Engineer: A phenylalanine sits among acidic residues at the binding site of our target, a carrier domain-containing protein from Gammaproteobacteria.

The target sequence is: MTISSTTKEFILSCLEKVGVDNRKLAAIAQGADIYGPEGLLDSIHLVGFIAEMGEWMEARTEVSGSFFDILDGDLFENFKNINQIESLLSRRFSDVSFSS

The starting minibinder, 86 residues long, is: NPKRLSKKEQKEFKERVKYRLSNAANLFRQYVEKNPGDEEAAIFFGIFMILLAVRLIIRLIARYAPDNPQQGIDLTKEAVAEFLAQ

Predicted complex (target, then binder):
């Protein structure tokens, strides 16, 4: 079981729930920017996406602390693309399974 | 009928609202410390943190008071007032 495969599926699921269409989801899965100058999400969608991830993790994991505890002042850099988000989650939630 | 929150649930809800507000404030402080002198970026980040906190609080209302969102809104107002009074 690799955290990379299951974690990316979790990220894409959260993006889908906030209304990202299938063409954008496919591009993001291939590494397209999520946020930034060429990012596929605007700030409102990014806020919703972060909130969706946070709610899922707080509801289903026994990881101590809030999802907010893992965010820092590099938030926009960490959310640039799917690989950066996966790296953030791996660093902060190494014991957590993201499969449903 | 789960229409009204118990006293325990009301206390838990308000504590969770205050926690989200505190975390948003802490993230804002961290951002400003890492990016001194960039007032435009700080304002944007602050607005982003407010929007994120509001979005998460709305979800919290839906989880705690799905059939009585007005009670959730009223408790949020109380929690915000308590947070700002600290």

How do they meet?

Analyst: That phenylalanine is target F68, and two binder helices reach it. Helix 1 runs along the target's loop at L71 to D74, while helix 2 covers a nonpolar patch including target V47, I50 and F76. Every structure and every change in binding here is a prediction, not a measurement.

Engineer: Could the binder mutation L27→V weaken the interaction with the target?

Analyst: Unlikely; it should strengthen it greatly. On helix 1, leucine touches target F68, L71 and D72, whereas valine keeps only the last two. Binder N23 gains a hydrogen bond to the F68 backbone, although binder Y19 leaves target S66 and binder L52 leaves F68. The shorter side chain may let the helix settle more comfortably. This mutant becomes the parent, the design on which we build.

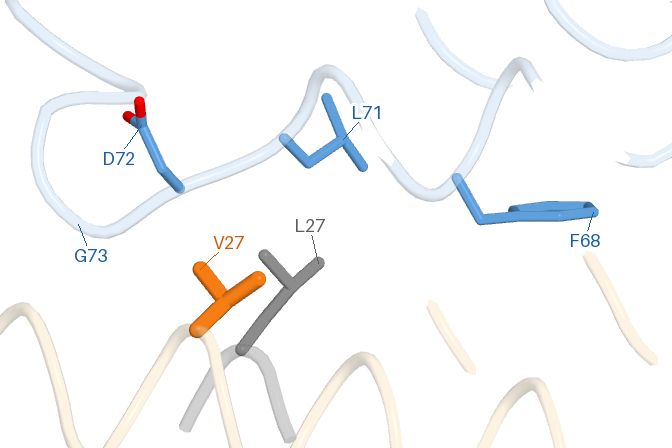
L27→V is shown with the old side chain gray, the new one orange, and target F68, L71, D72 and G73 blue. These views use one predicted model apiece and draw its polar contacts as dashes; the discussion ignores those that don't recur across predictions.

Engineer: How is the thermodynamic favourability of binding affected by Y31→L?

Analyst: It is predicted to go down sharply. This helix 1 tyrosine only grazes target G73. Leucine rests against that glycine, but the binder shifts: helix 2 gains contacts, while binder N23, Q30 and K34 lose packing against the target. That loosening of helix 1 may be the cost.

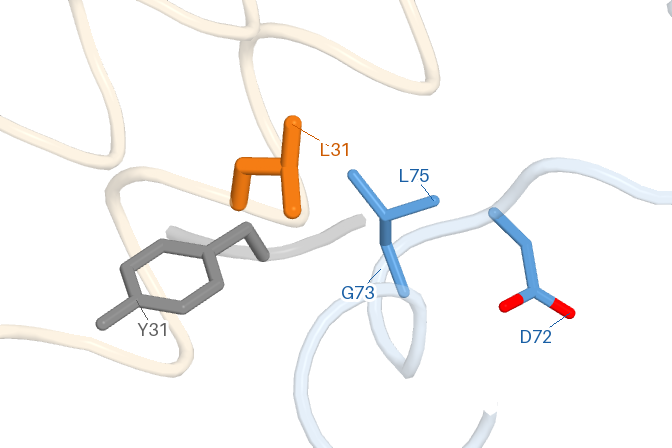
Y31→L is shown beside target D72, G73 and L75.

Engineer: If we make Y31→S, do we lose affinity?

Analyst: Yes, predicted affinity falls steeply. The small, polar serine makes no lasting contact with the target. Tyrosine hardly reaches target G73 itself, so the contacts don't explain a loss this large.

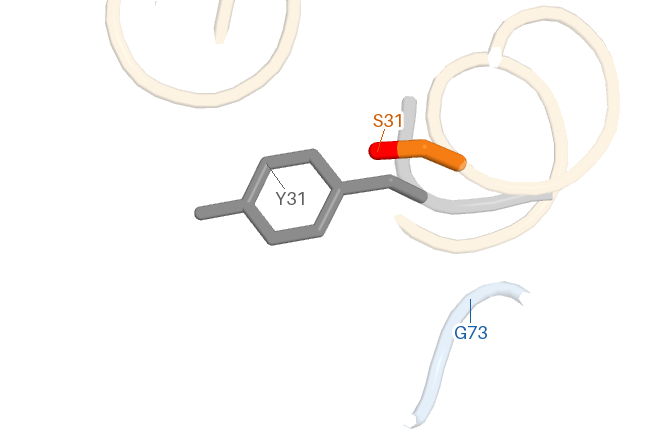
Y31→S is shown near target G73.

Engineer: Should I expect V27→Y to boost binding?

Analyst: No, expect a large decline. Valine fits against target L71 and D72, while the tyrosine mutant cannot be placed reliably. With valine ahead of both leucine and tyrosine, space beside this loop seems limited.

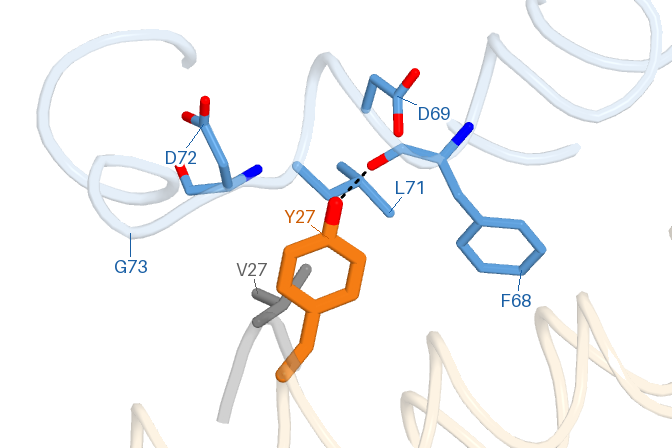
V27→Y is shown with target F68, L71 and D72.

Engineer: Can you tell me whether Y31→Q improves or worsens binding?

Analyst: It is predicted to worsen it. Glutamine lies against target G73, binder K34 moves its packing from target D74 to G73, and binder F45 loses target L75. Since leucine, serine and glutamine all fall short, the aromatic ring may help position its neighbours.

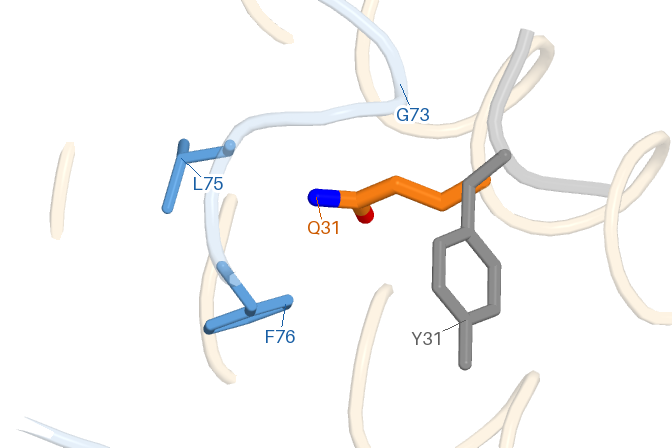
Y31→Q is shown alongside target G73, L75 and F76.

Engineer: Could L56→W weaken the interaction?

Analyst: Yes, it likely weakens it severely. This helix 2 leucine sits against target A51 and F68. With tryptophan, no dependable binding arrangement emerges, perhaps because the double ring is too large for that gap.

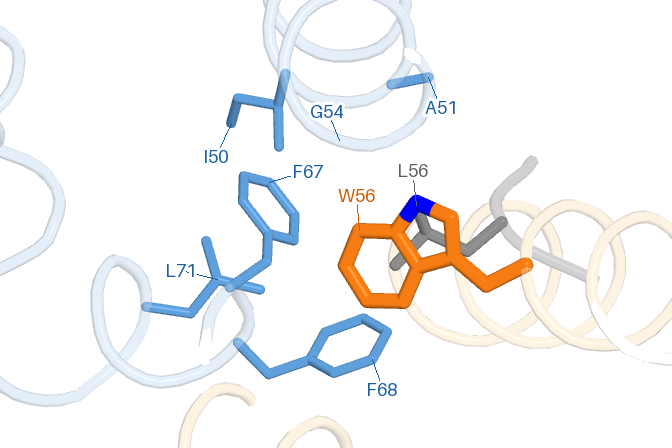
L56→W is shown among target I50, A51, G54 and F68.

Engineer: What does Q30→I do to the favourability of binding?

Analyst: It drops a long way in the predictions. From helix 1, glutamine leans on target D72 and hydrogen-bonds to the backbone of target G73. An isoleucine side chain cannot make that bond, which may be why this mutant's placement is uncertain.

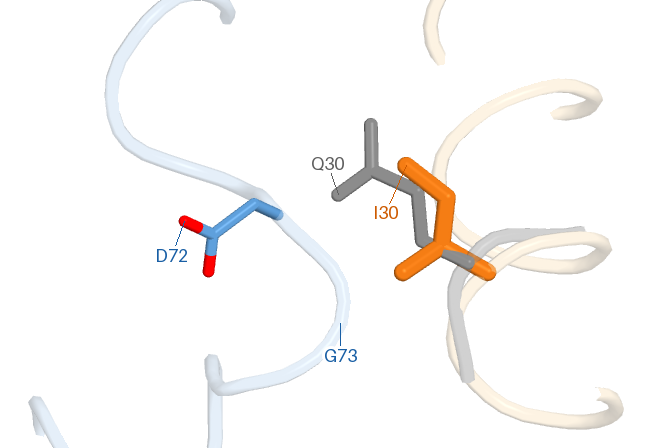
Q30→I is shown next to target D72 and G73.

Engineer: Do we lose affinity with F48→G?

Analyst: Yes, computed affinity falls heavily. Binder F48 reaches from helix 2 into the nonpolar patch, touching target S43, L46, V47, I50, L75 and F76. Glycine removes the whole side chain and leaves no convincing bound structure, suggesting that the ring is an anchor.

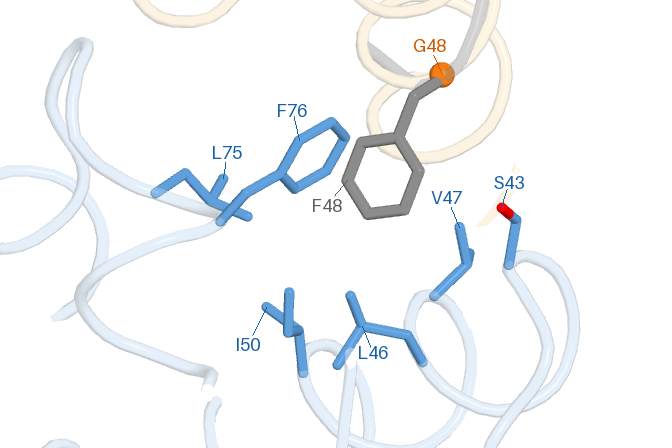
F48→G is laid onto the parent's pose, with target S43, L46, V47, I50, L75 and F76.

Engineer: Should I expect a boost from F45→M?

Analyst: No, expect little change. On helix 2, phenylalanine contacts target L75 and F76. Methionine keeps only F76, which binder Y31 now touches too. A flexible nonpolar chain seems adequate here, but the parent keeps F45.

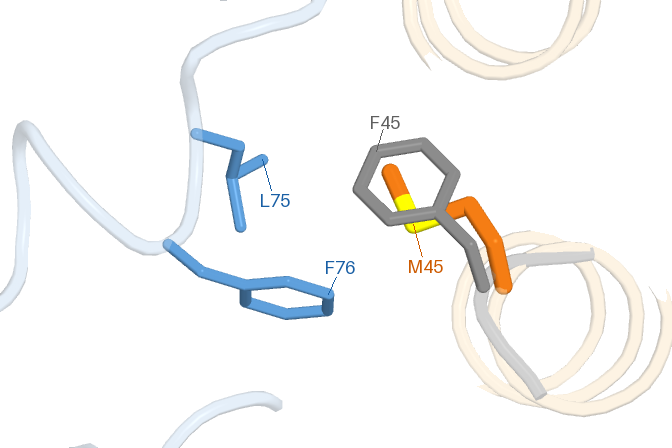
F45→M is shown beside target L75 and F76.

Engineer: Does L56→F improve or worsen binding?

Analyst: It should worsen it. Phenylalanine retains target A51 but trades target F68 for G54. Binder N23 also loses its hydrogen bond to the F68 backbone, and binder R55 loses target V47. Taken with tryptophan, this suggests that aromatic rings fit here less well than leucine.

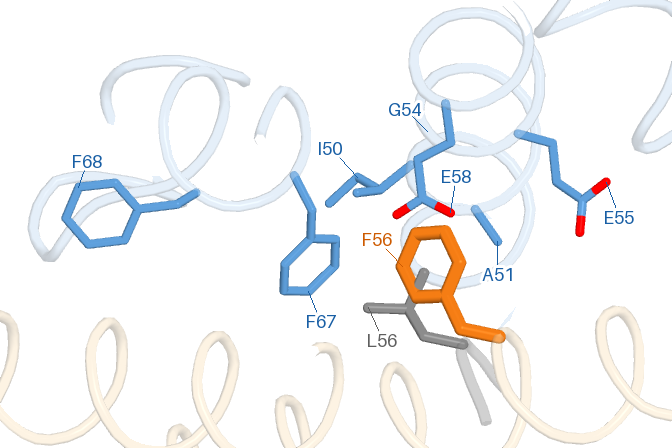
L56→F is shown with target A51, G54 and F68.

Engineer: Could F48→V weaken the interaction?

Analyst: Yes, it likely weakens it greatly, and the binder has no well-defined position. Valine is nonpolar, but probably too short to span the patch from target S43 to F76 as phenylalanine does.

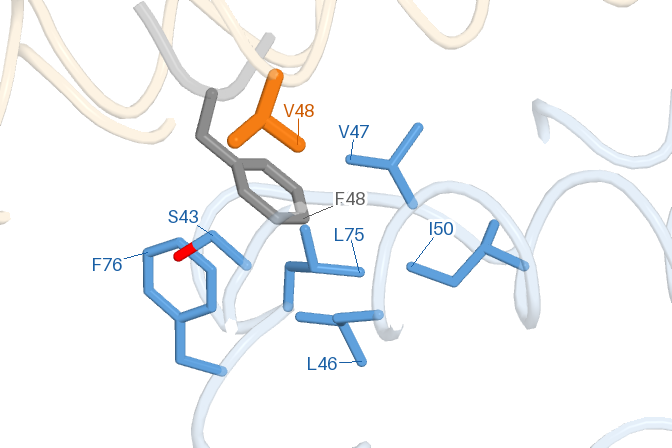
F48→V is shown among target S43, L46, V47, I50, L75 and F76.

Engineer: How does the favourability of binding respond to R55→E?

Analyst: It is predicted to go up. On helix 2, arginine touches target V47 and A51; glutamate keeps only V47, so no new contact explains the gain. Charge may matter, though the nearby target surface is acidic: glutamate could pair with binder R59, one turn away, and steady the helix. This mutant is the new parent, carrying L27→V + R55→E.

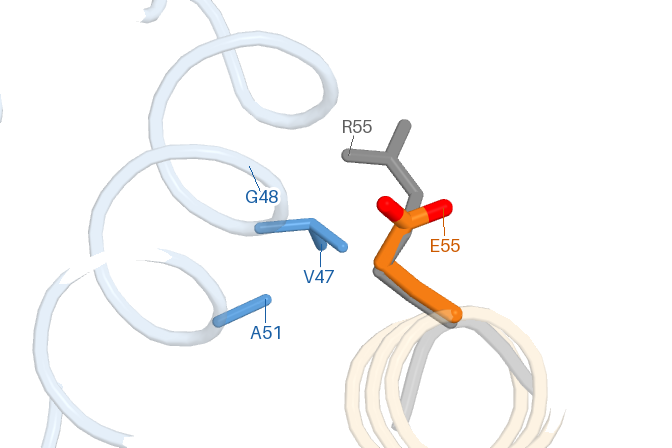
R55→E is shown near target V47, G48 and A51.

Engineer: If we make K34→Y, do we lose affinity?

Analyst: No, predicted affinity is about the same. This helix 1 lysine forms a salt bridge with target D74. Tyrosine gives that up but lies against both target G73 and D74, which may compensate. The parent keeps K34.

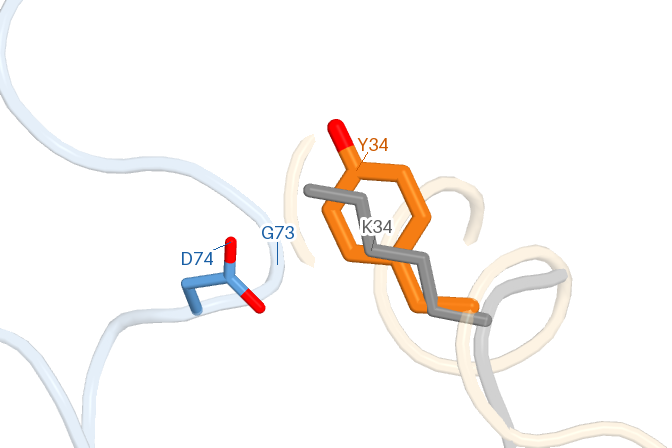
K34→Y is shown next to target G73 and D74.

Engineer: Should I expect F48→W to boost binding?

Analyst: No, expect a steep decline. Tryptophan touches the same target residues as phenylalanine and adds a hydrogen bond to target S43, so the contacts alone don't account for it. The larger ring may fit only with strain.

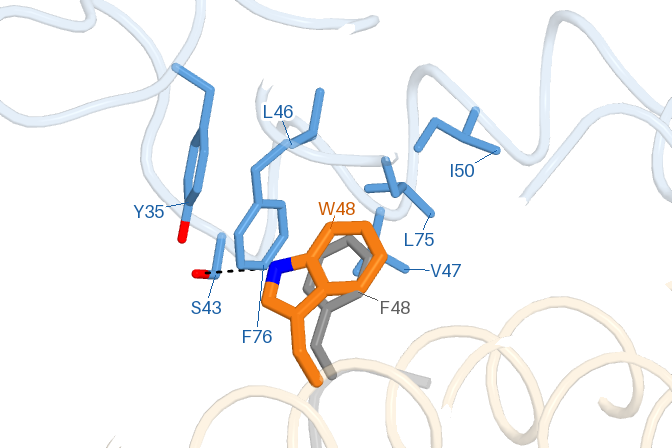
F48→W is shown with target Y35, S43, V47, I50 and F76.

Engineer: Can you tell me whether L52→W improves or worsens binding?

Analyst: It is expected to worsen it substantially. Leucine, one helical turn from binder F48, nestles against target V47 and I50. The tryptophan mutant has no trustworthy docked position, plausibly because its bulk holds helix 2 away from the target.

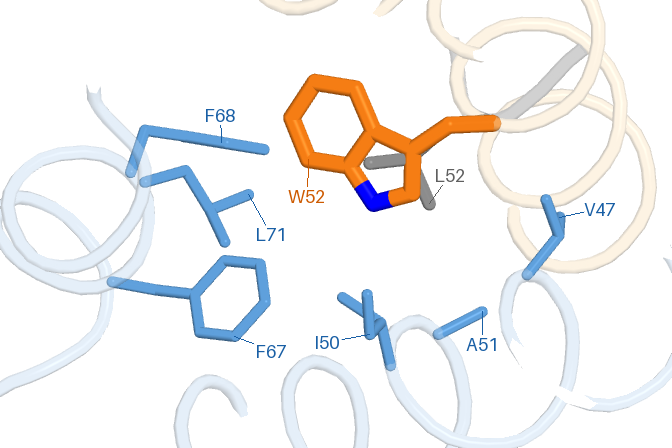
L52→W is shown among target V47, I50, A51 and F68.

Engineer: Could Y19→L weaken the interaction?

Analyst: Unlikely; it should stay similar. This helix 1 tyrosine hydrogen-bonds to target D69 and the backbone of target G65. Leucine has no persistent contact, and binder N23 loses its bond to target F68. These bonds may be worth little because water can replace them. Y19 stays in the parent.

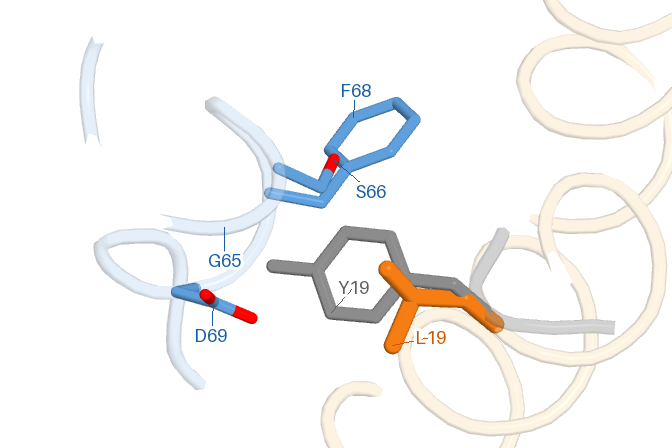
Y19→L is shown alongside target G65, S66, F68 and D69.

Engineer: How is the favourability of binding affected by R59→M?

Analyst: It should go down. Arginine on helix 2 forms salt bridges with target E52 and E55. Methionine preserves the packing against target A51 and E55 but has no charge. Binder R63 picks up a bridge to target E55 and a contact with target A59, apparently too little to compensate.

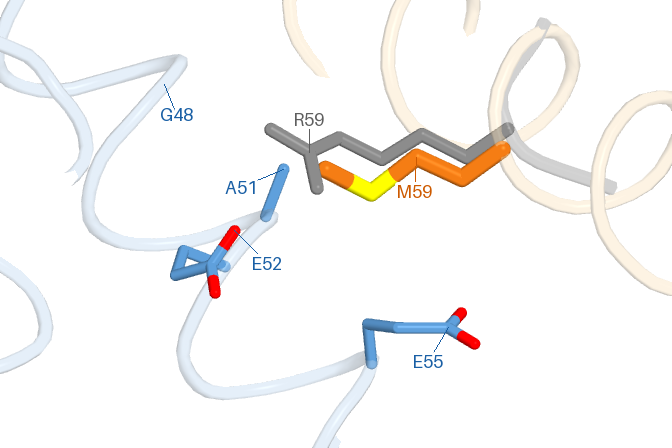
R59→M is shown beside target A51, E52 and E55.

Engineer: Does L52→M cost us affinity?

Analyst: No, modelled affinity is roughly kept. Methionine holds leucine's contacts with target V47 and I50 and adds A51, while binder F48 loses target I50. Unlike tryptophan, this flexible chain seems able to adapt to the space. The parent retains L52.

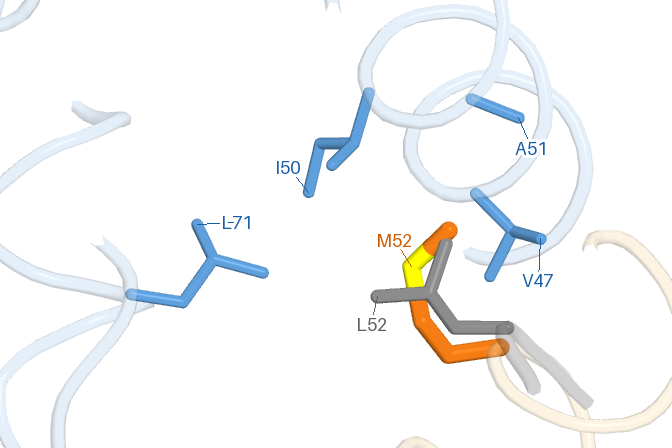
L52→M is shown with target V47, I50, A51 and L71.

Engineer: Should I expect N23→M to boost binding?

Analyst: Yes, a boost is likely. On helix 1, asparagine touches target F68 and hydrogen-bonds to its backbone. Methionine gives up the bond but lies against both target F68 and L71. Covering that nonpolar surface may outweigh the bond, as well as the packing lost between binder Y31 and target G73 and between binder R59 and target E55. This mutation is carried forward.

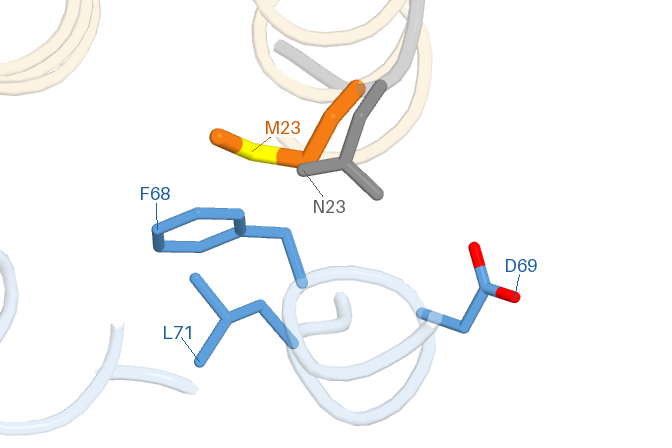
N23→M is shown near target F68, D69 and L71.

Engineer: Which design comes out best overall?

Analyst: The one with N23→M + L27→V + R55→E, which is predicted to bind far better than the start.

Its sequence is: NPKRLSKKEQKEFKERVKYRLSMAANVFRQYVEKNPGDEEAAIFFGIFMILLAVELIIRLIARYAPDNPQQGIDLTKEAVAEFLAQ

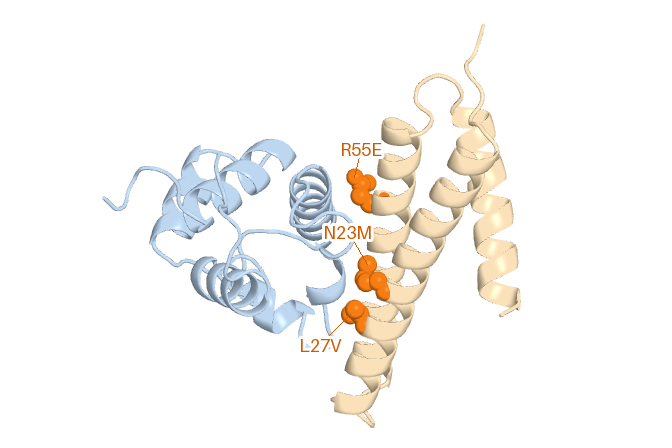
The whole final complex is shown with the target pale blue, the binder pale orange, and the side chains that differ from the start as orange spheres.

Engineer: So what does this target want from a binder?

Analyst: The predictions favour closely sized nonpolar side chains, bordered by a few polar contacts. On binder helix 2, that means phenylalanine at 48 for the patch around target V47, I50 and F76, leucine or methionine at 52, and leucine at 56 against target A51 and F68. Arginine is favoured at 59, facing target E52 and E55, while glutamate does better than arginine at binder position 55.

On binder helix 1, they favour methionine at 23 over target F68 and L71, a compact valine at 27, and glutamine at 30 to bond with the target loop's backbone. Tyrosine is preferred at 31, despite having little direct contact. Binder positions 19, 34 and 45 each tolerate the one alternative examined.

The changes to avoid, by these predictions, are aromatic bulk at binder positions 27, 52 and 56, shrinking or enlarging F48, replacing Y31, and making Q30 or R59 nonpolar.